Biochemist: A histidine on one of the target's loops lies against two helices of our 74-residue minibinder. The target is a conserved domain protein from Streptococcus, possibly just one domain of it.

The target sequence is: MSQDLLVLAQQFSEEDKAILAAIEQRLVFQVFDSQAALALGALLVEEAVAFGEEPAIRMERLSDGAAIFQYIGNSGGERNIGFAERKMAAVRSTGYSSLYSLALLGDNPQFLDLEATLPVAGAIPIRVDGAMVAILGISGLHHGNDHRLLMVALSKYLGVDLPEYEGLII

The starting binder is: SKKEELAEKIIEAYEENKDTKSADELVELIREVFREVDEDGEIDPSVKSLLKIYIEVNENEDTAKEFSYILDTL

A model of the two together, with the target as the first chain:
């Protein structure tokens, strides 16, 4: 897996990185408390039905490390939530989404501990007033659909338009 | 992207045939899919890597082990 991630990290253009960075700049939360986590989680589950997919979803609060939302779809399991946690570990380490972290790994192969983290699409920092206060991770959708689900649900939840990203989604 | 499309096509071919084909037959089927899209018949290392990650993260453990074995045989 680690060698495969290093190979894939080289496949992001400068334009791809710029678009991923622009998306991160637009994902701004006004507030993120337990009720917000529940509302966002419910929206993610609802949107996953529209995708025809069964996600594993986890949100962790950074102040105490508590899981403030978790959902495991009917076809998912402990393995899927474990992947979500490893994607979230990449976000915790870098402060960037797990997909953007992969793109940045291409610039510096020692950027992440690839045995402890999984820098692939599905996890994002939750920022309020510039500070990362929580991390959201999802896993278990087919191919690039973890990223696509996040983009649809976050665009709806935040009421923002996100730039189109047509680069590699892992 | 073109790499994602190829990876998805290969996964579809595997999923449609895994219950009726032997491992050797699946290897040959996947090689034919690669030849249809890649004129030289050589498997792009980045496409192999993408396939390994997609299967590892998105499929059950037994499927992931079987498909990874097939990719290593290619």
């Amino acid at each position: 897996m680690s060698q495969d991630l290093l190979v894939l990290a080289q496949q992001f253009s400068e334009e791809d990185k710029a678009i991923l960075a622009a998306i991160e700049q637009r994902l701004v939360f006004q507030v993120f408390d337990s009720q917000a986590a529940l509302a966002l989680g419910a929206l993610l589950v609802e949107e996953a039905v529209a995708f025809g997919e069964e996600p594993a979803i986890r949100m962790e609060r950074l102040s105490d490390g508590a899981a403030i939302f978790q959902y495991i779809g009917n076809s998912g399991g402990e393995r899927n939530i474990g992947f979500a946690e490893r994607k979230m570990a990449a976000v915790r380490s870098t402060g960037y989404s797990s997909l953007y972290s992969l793109a940045l790994l291409g610039d510096n192969p020692q950027f992440l501990d690839l045995e402890a983290t999984l820098p692939v699409a599905g996890a994002i920092p939750i920022r309020v007033d510039g500070a990362m206060v929580a991390i959201l991770g999802i896993s278990g959708l087919h191919h690039g659909n973890d990223h696509r689900l996040l983009m649809v649900a976050l665009s709806k939840y935040l009421g923002v338009d996100l730039p189109e990203y047509e680069g590699l989604i892992i | 992207s073109k790499k994602e499309e190829l990876a998805e096509k290969i996964i579809e071919a595997y999923e449609e045939n895994k219950d009726t084909k032997s491992a050797d037959e699946l290897v040959e089927l996947i090689r034919e899919v690669f030849r249809e899209v890649d004129e030289d018949g050589e498997i792009d290392p980045s496409v192999k890597s993408l396939l390994k990650i997609y299967i590892e993260v998105n499929e059950n453990e037994d499927t992931a082990k079987e498909f990874s074995y097939i990719l290593d045989t290619l």

How do they meet?

Structural biologist: That is target His143, touched by binder helices 1 and 3. Helix 3 also lies along the target's N-terminal residues and reaches its C-terminal tail. All structures and outcomes here are computed, not measured, and reflect how a prediction model rates each interface. Each round starts from the best design so far, the baseline.

Biochemist: What happens with p.Glu8Asp + p.Asn58Glu?

Structural biologist: The predicted effect is strongly negative. In the baseline, binder Glu8 rests on target His143 and binder Asn58 on target His142. The variant cannot be placed reliably, so there are no new contacts to interpret, and neither swap can be blamed alone.

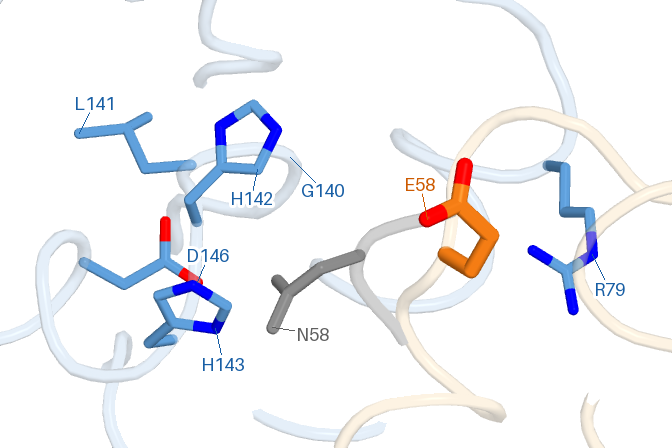
The p.Asn58Glu swap, laid onto the baseline pose near target Leu141, His142 and His143, with the old side chain gray, the new one orange and target residues blue. Dashes in these pictures mark polar contacts in a single prediction; the text counts only contacts that most of the models share.

Biochemist: And p.Val57Leu?

Structural biologist: The modelled interface improves, and this becomes the baseline. Both side chains reach from helix 3 to target Phe83, but the longer leucine probably fits that aromatic ring more snugly. Binder Asn58 also gains a hydrogen bond to the backbone of target His143.

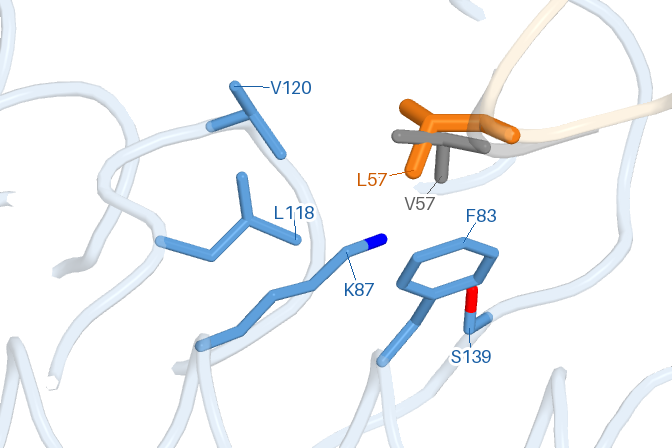
The p.Val57Leu swap beside target Phe83, Leu118 and Val120.

Biochemist: What does p.Ser49Thr do?

Structural biologist: It is computed to be highly unfavorable. Binder Ser49, on helix 3, sits against target Asp4, Val7 and Leu8 and hydrogen-bonds to the aspartate. Threonine keeps those neighbors but loses the bond. Binder Ser46 also leaves target Gln11, and binder Glu56 loses its salt bridge to target Arg79, so the added methyl may displace the helix.

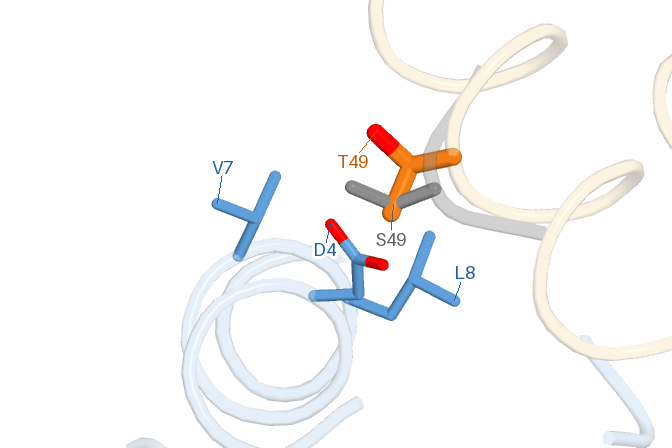
The p.Ser49Thr swap with target Asp4, Val7 and Leu8.

Biochemist: How about p.Ile11Arg, on helix 1?

Structural biologist: That is inferior by the score. Arginine touches target His143 as isoleucine does, but hydrogen bonds disappear between binder Lys3 and target Gln11, and between binder Asn58 and target His143. A compact hydrophobic group may support the ring better than a flexible, charged one.

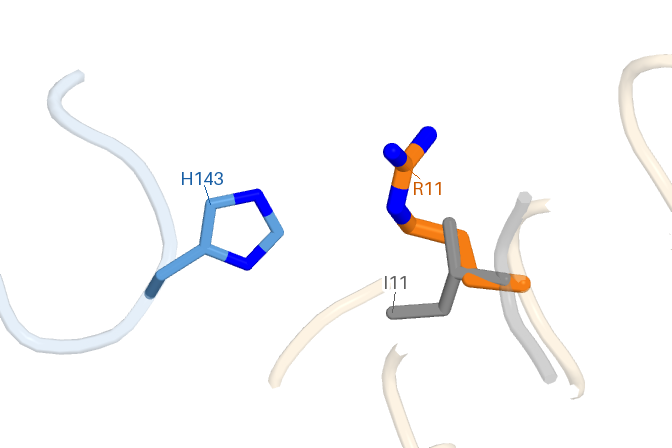
The p.Ile11Arg swap next to target His143.

Biochemist: What comes of p.Glu8Lys + p.Ser46Thr?

Structural biologist: The predicted effect is about neutral, so the baseline stays. Binder Thr46 keeps serine's contact with target Gln11 and adds a hydrogen bond. Binder Lys8 still meets target His143 but brings positive charge near target Arg148, and the same two hydrogen bonds vanish as in the previous round. Gains and losses may cancel.

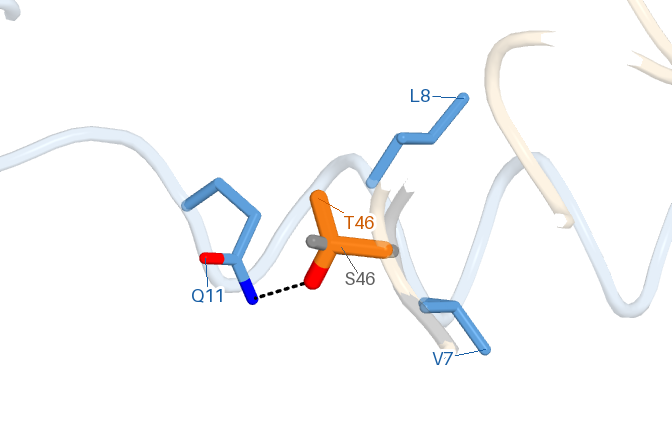
The p.Ser46Thr swap near target Val7, Leu8 and Gln11.

Biochemist: And p.Ser49Ala?

Structural biologist: The modelled interface holds level, and serine stays. Alanine touches target Asp4, Val7 and Leu8 without serine's hydrogen bond. That bond therefore looks dispensable, and threonine's trouble is more likely its bulk.

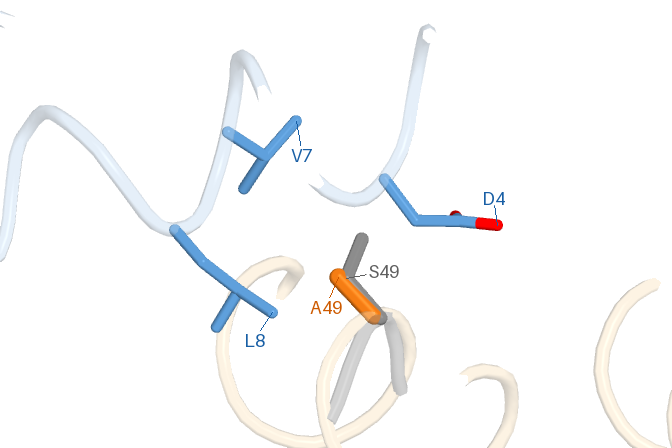
The p.Ser49Ala swap facing target Asp4, Val7 and Leu8.

Biochemist: Where does p.Glu8Asp + p.Leu50Arg land?

Structural biologist: It roughly ties by the score and is not kept. Binder Asp8 loses steady contact with target His143. Binder Arg50 lies against target Leu168 and Ile170 as leucine does, presumably through its hydrocarbon stem. Among other shifts, binder Lys52 gains a salt bridge to target Asp4, while binder Glu4 loses one to target Arg148.

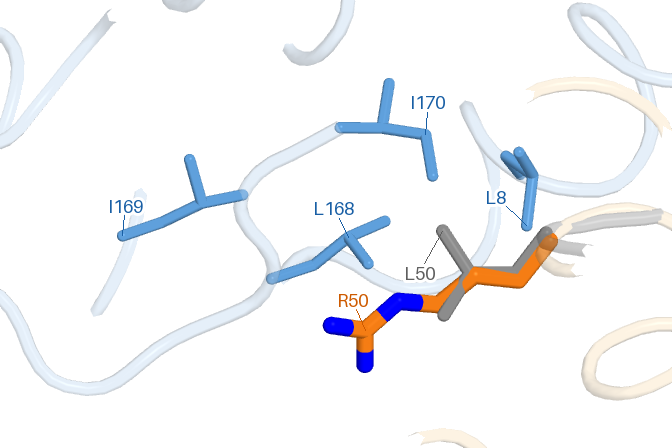
The p.Leu50Arg swap beside target Leu168, Ile169 and Ile170.

Biochemist: What about p.Ser49Thr + p.Glu56Val?

Structural biologist: The modelled interface deteriorates sharply, leaving no trustworthy placement. In the baseline, binder Ser49 meets the target's N-terminal helix, while binder Glu56 touches target Met1 and pairs with target Arg79. Valine cannot make that salt bridge, but threonine alone is already very costly, so valine's share is unknown.

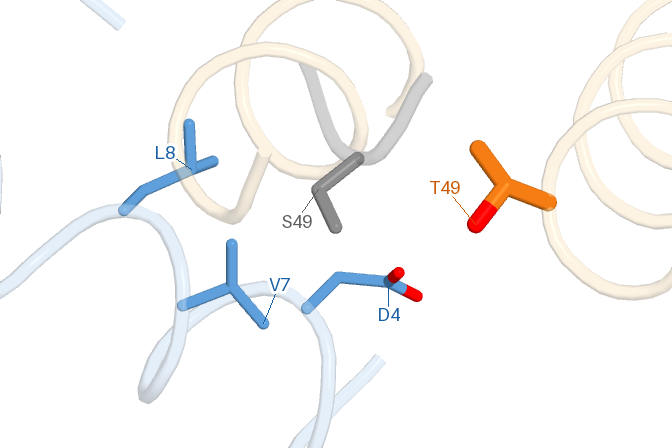
The p.Ser49Thr swap, overlaid on the baseline pose, with target Asp4, Val7 and Leu8.

Biochemist: How does p.Glu4Asp fare?

Structural biologist: It is computed to be about equivalent, so glutamate remains. Binder Glu4, on helix 1, forms a salt bridge with target Arg148 and touches target Ile169. The shorter aspartate instead hydrogen-bonds to target His143 and the Ile169 backbone, while binder Tyr54 loses its hold on the target's tail. One polar arrangement seems to substitute for another.

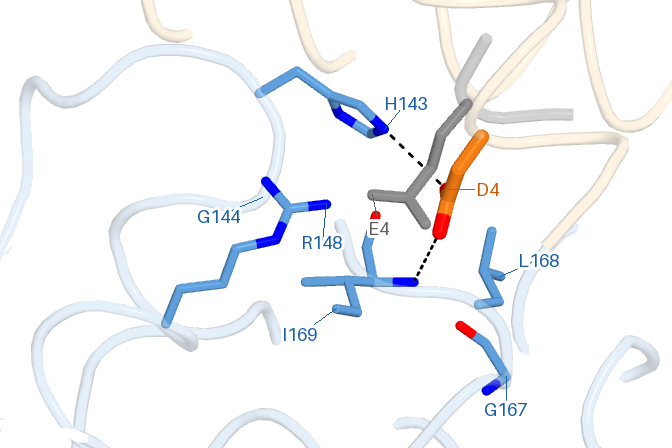
The p.Glu4Asp swap among target His143, Arg148 and Ile169.

Biochemist: And p.Ser49Asp?

Structural biologist: The predicted effect is strongly negative, and the binder's position becomes uncertain. Serine hydrogen-bonds to target Asp4, so I infer that aspartate would add both crowding and charge repulsion there.

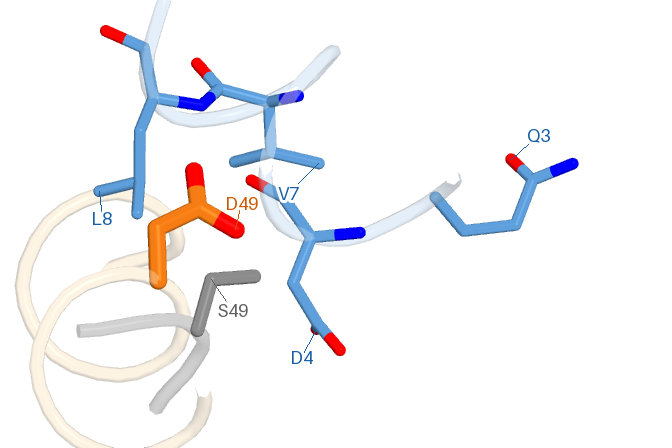
The p.Ser49Asp swap, superimposed on the baseline pose, near target Asp4, Val7 and Leu8.

Biochemist: What follows from p.Glu4Gly + p.Ser49Glu?

Structural biologist: That pair is far inferior by the score. Binder Gly4 gives up the salt bridge to target Arg148 and only grazes target Leu168. Binder Glu49 keeps serine's neighbors but puts negative charge beside target Asp4, and binder Ile53 separates from target Met1. Either swap could contribute.

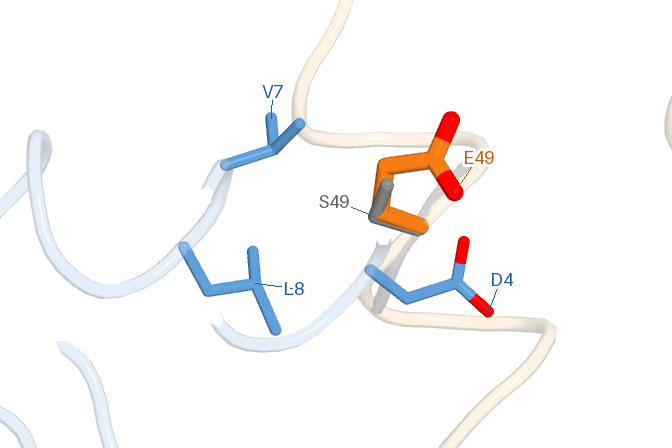
The p.Ser49Glu swap alongside target Asp4, Val7 and Leu8.

Biochemist: And p.Glu8Lys + p.Ser49Ile?

Structural biologist: This round is computed to be very unfavorable. Binder Lys8 stays on target His143, again near the like charge of Arg148. Binder Ile49 touches the same residues as serine, without the hydrogen bond, while binder Ser46 and Ile53 lose target Gln11 and Met1, respectively. That fits crowding at position 49, though isoleucine is not tested alone.

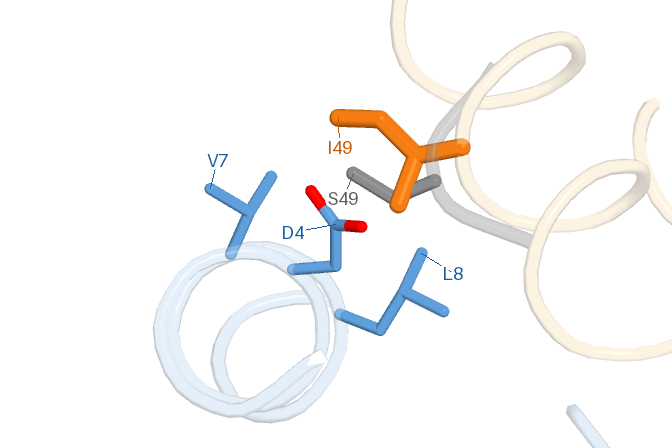
The p.Ser49Ile swap with target Asp4, Val7 and Leu8.

Biochemist: What does p.Glu8Lys + p.Tyr54Arg give?

Structural biologist: The predicted effect is positive, and both swaps join the baseline. Binder Arg54, on helix 3, retains tyrosine's contact with target His143 and its hydrogen bond to the Ile169 backbone, but no longer touches Ile170. Binder Lys8 also rests on His143. Arginine may suit the exposed oxygens of the target's tail, but the contacts do not clearly explain the gain, and neither swap is isolated.

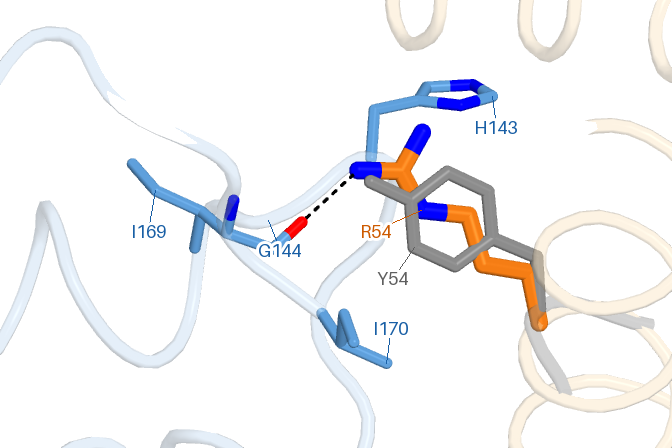
The p.Tyr54Arg swap near target His143, Ile169 and Ile170.

Biochemist: How about p.Glu61Asp, on helix 4?

Structural biologist: The prediction is essentially unchanged, and the swap is left out. Either acid forms a salt bridge with target Arg79, whose flexible side chain probably accommodates the difference in length.

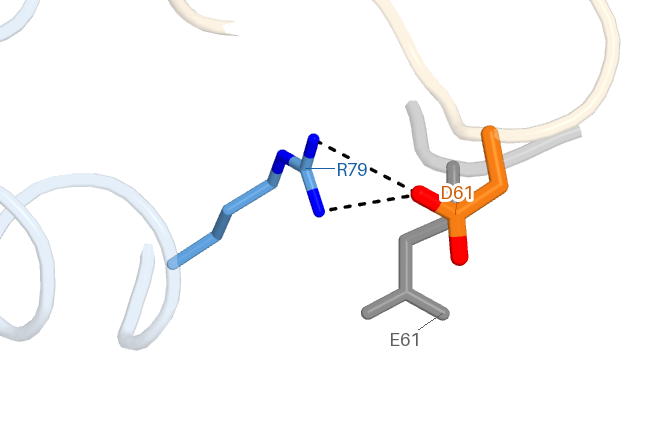
The p.Glu61Asp swap beside target Arg79.

Biochemist: What happens with p.Arg54Lys + p.Asn58Arg?

Structural biologist: The modelled interface deteriorates. Binder Lys54 hydrogen-bonds to target His143 but drops arginine's bond to the Ile169 backbone. Binder position 58 trades a hydrogen bond with the target's Leu141 backbone for bonds to the Gly140 backbone and His142. Binder Glu56 also loses its salt bridge to target Arg79. New hydrogen bonds apparently need not repay those they replace.

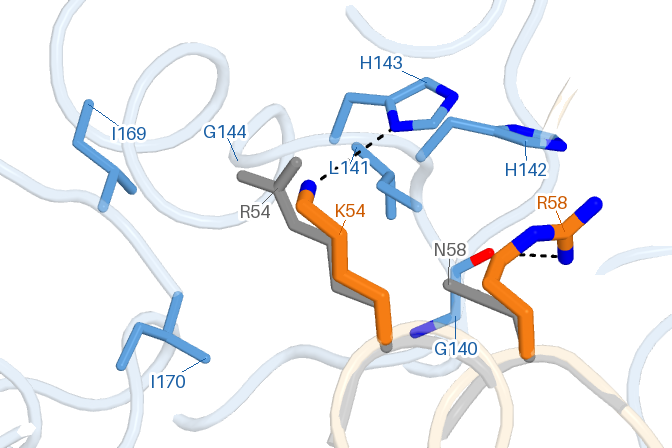
The p.Arg54Lys + p.Asn58Arg swaps with target Gly140, His142, His143 and Ile169.

Biochemist: And p.Arg54Leu + p.Asn58Leu?

Structural biologist: By the score, that is greatly inferior. Binder Leu54 still touches target His143, while binder Leu58 leaves target His142 and bonds to Arg79 through its own backbone. Leucine side chains cannot replace the hydrogen bonds to the backbones of target Ile169 and Leu141, suggesting that at least one of these positions needs polarity.

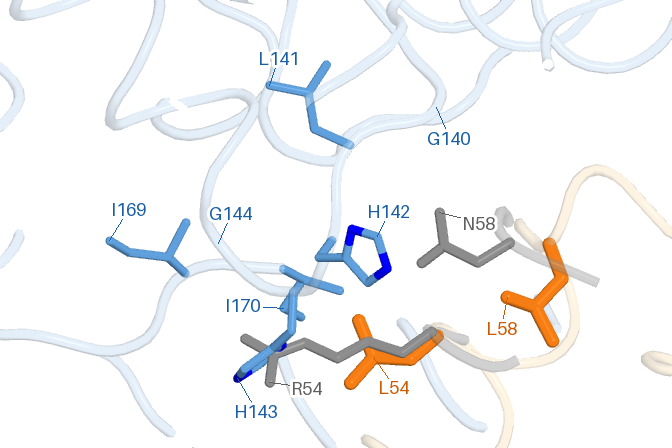
The p.Arg54Leu + p.Asn58Leu swaps with target Leu141, His142, His143 and Ile169.

Biochemist: Where does p.Ser46Val + p.Ile53Val land?

Structural biologist: It is computed to be favorable, and both swaps enter the baseline. Binder Val46 meets target Gln11 as serine does. Binder Val53 keeps target Met1, Leu5 and Ile170 and exchanges target Asp4 for Leu8. These more hydrophobic surroundings may seat helix 3 better, although binder Lys3 loses its hydrogen bond and binder Glu56 its salt bridge. The credit belongs to the pair.

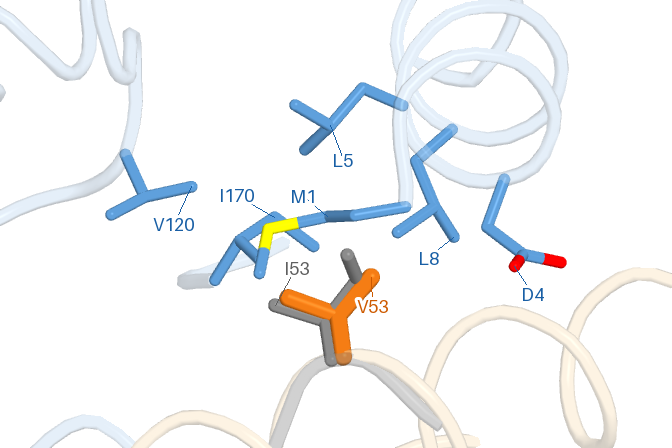
The p.Ile53Val swap among target Met1, Leu5, Leu8 and Ile170.

Biochemist: What does p.Arg54Lys do alone?

Structural biologist: Its predicted effect is negative, so arginine stays. Binder Arg54 lies against target His143 and hydrogen-bonds to the Ile169 backbone, whereas lysine only brushes those residues and Gly144. Positive charge seems insufficient; arginine's broad, flat guanidinium group may be what allows both interactions at once.

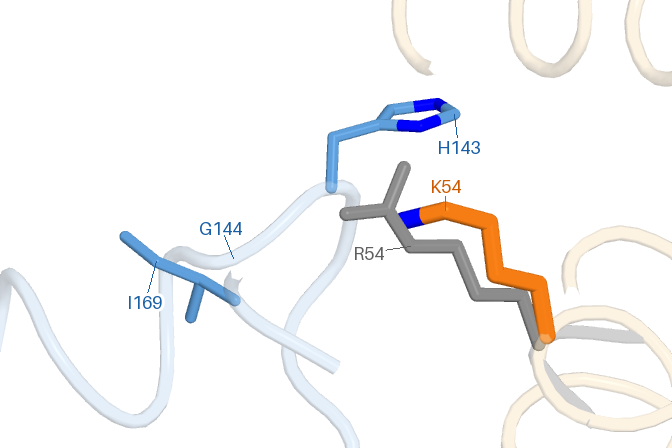
The p.Arg54Lys swap near target His143, Gly144 and Ile169.

Biochemist: Which design comes out best overall?

Structural biologist: The one carrying p.Glu8Lys + p.Ser46Val + p.Ile53Val + p.Tyr54Arg + p.Val57Leu, which is far superior to the start by the score and has a confidently predicted interface.

Its sequence is: SKKEELAKKIIEAYEENKDTKSADELVELIREVFREVDEDGEIDPVVKSLLKVRIELNENEDTAKEFSYILDTL

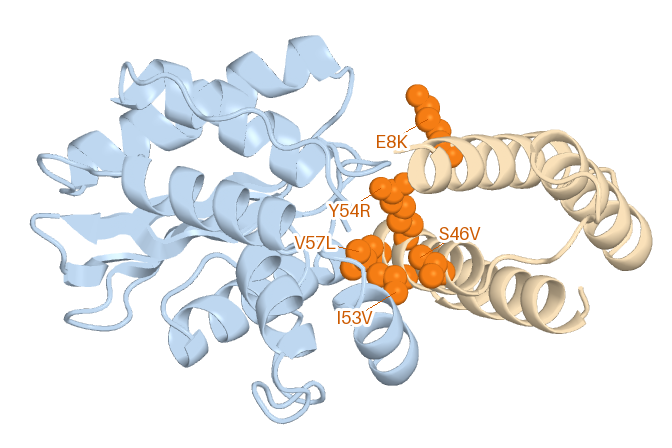
The whole final complex, with the target pale blue, the binder pale orange and side chains that differ from the start as orange spheres.

Biochemist: So what does this target want from a binder?

Structural biologist: The predictions favor a closely fitting helix 3, with leucine at binder position 57 against target Phe83, and valines at 46 and 53, supported as a pair, along the target's N-terminal helix. At binder position 49 they favor a very small residue, serine or alanine. Every variant with a branched or acidic side chain there fares far worse.

Around the histidine loop and tail, they favor binder Arg54 and Asn58, which hydrogen-bond to the target's backbone, and binder Ile11 against target His143. They argue against lysine at 54, leucines at both 54 and 58, and arginine at 11. There is more predicted freedom elsewhere: binder positions 4 and 61 accept either acid, and position 8 can carry either charge in suitable combinations.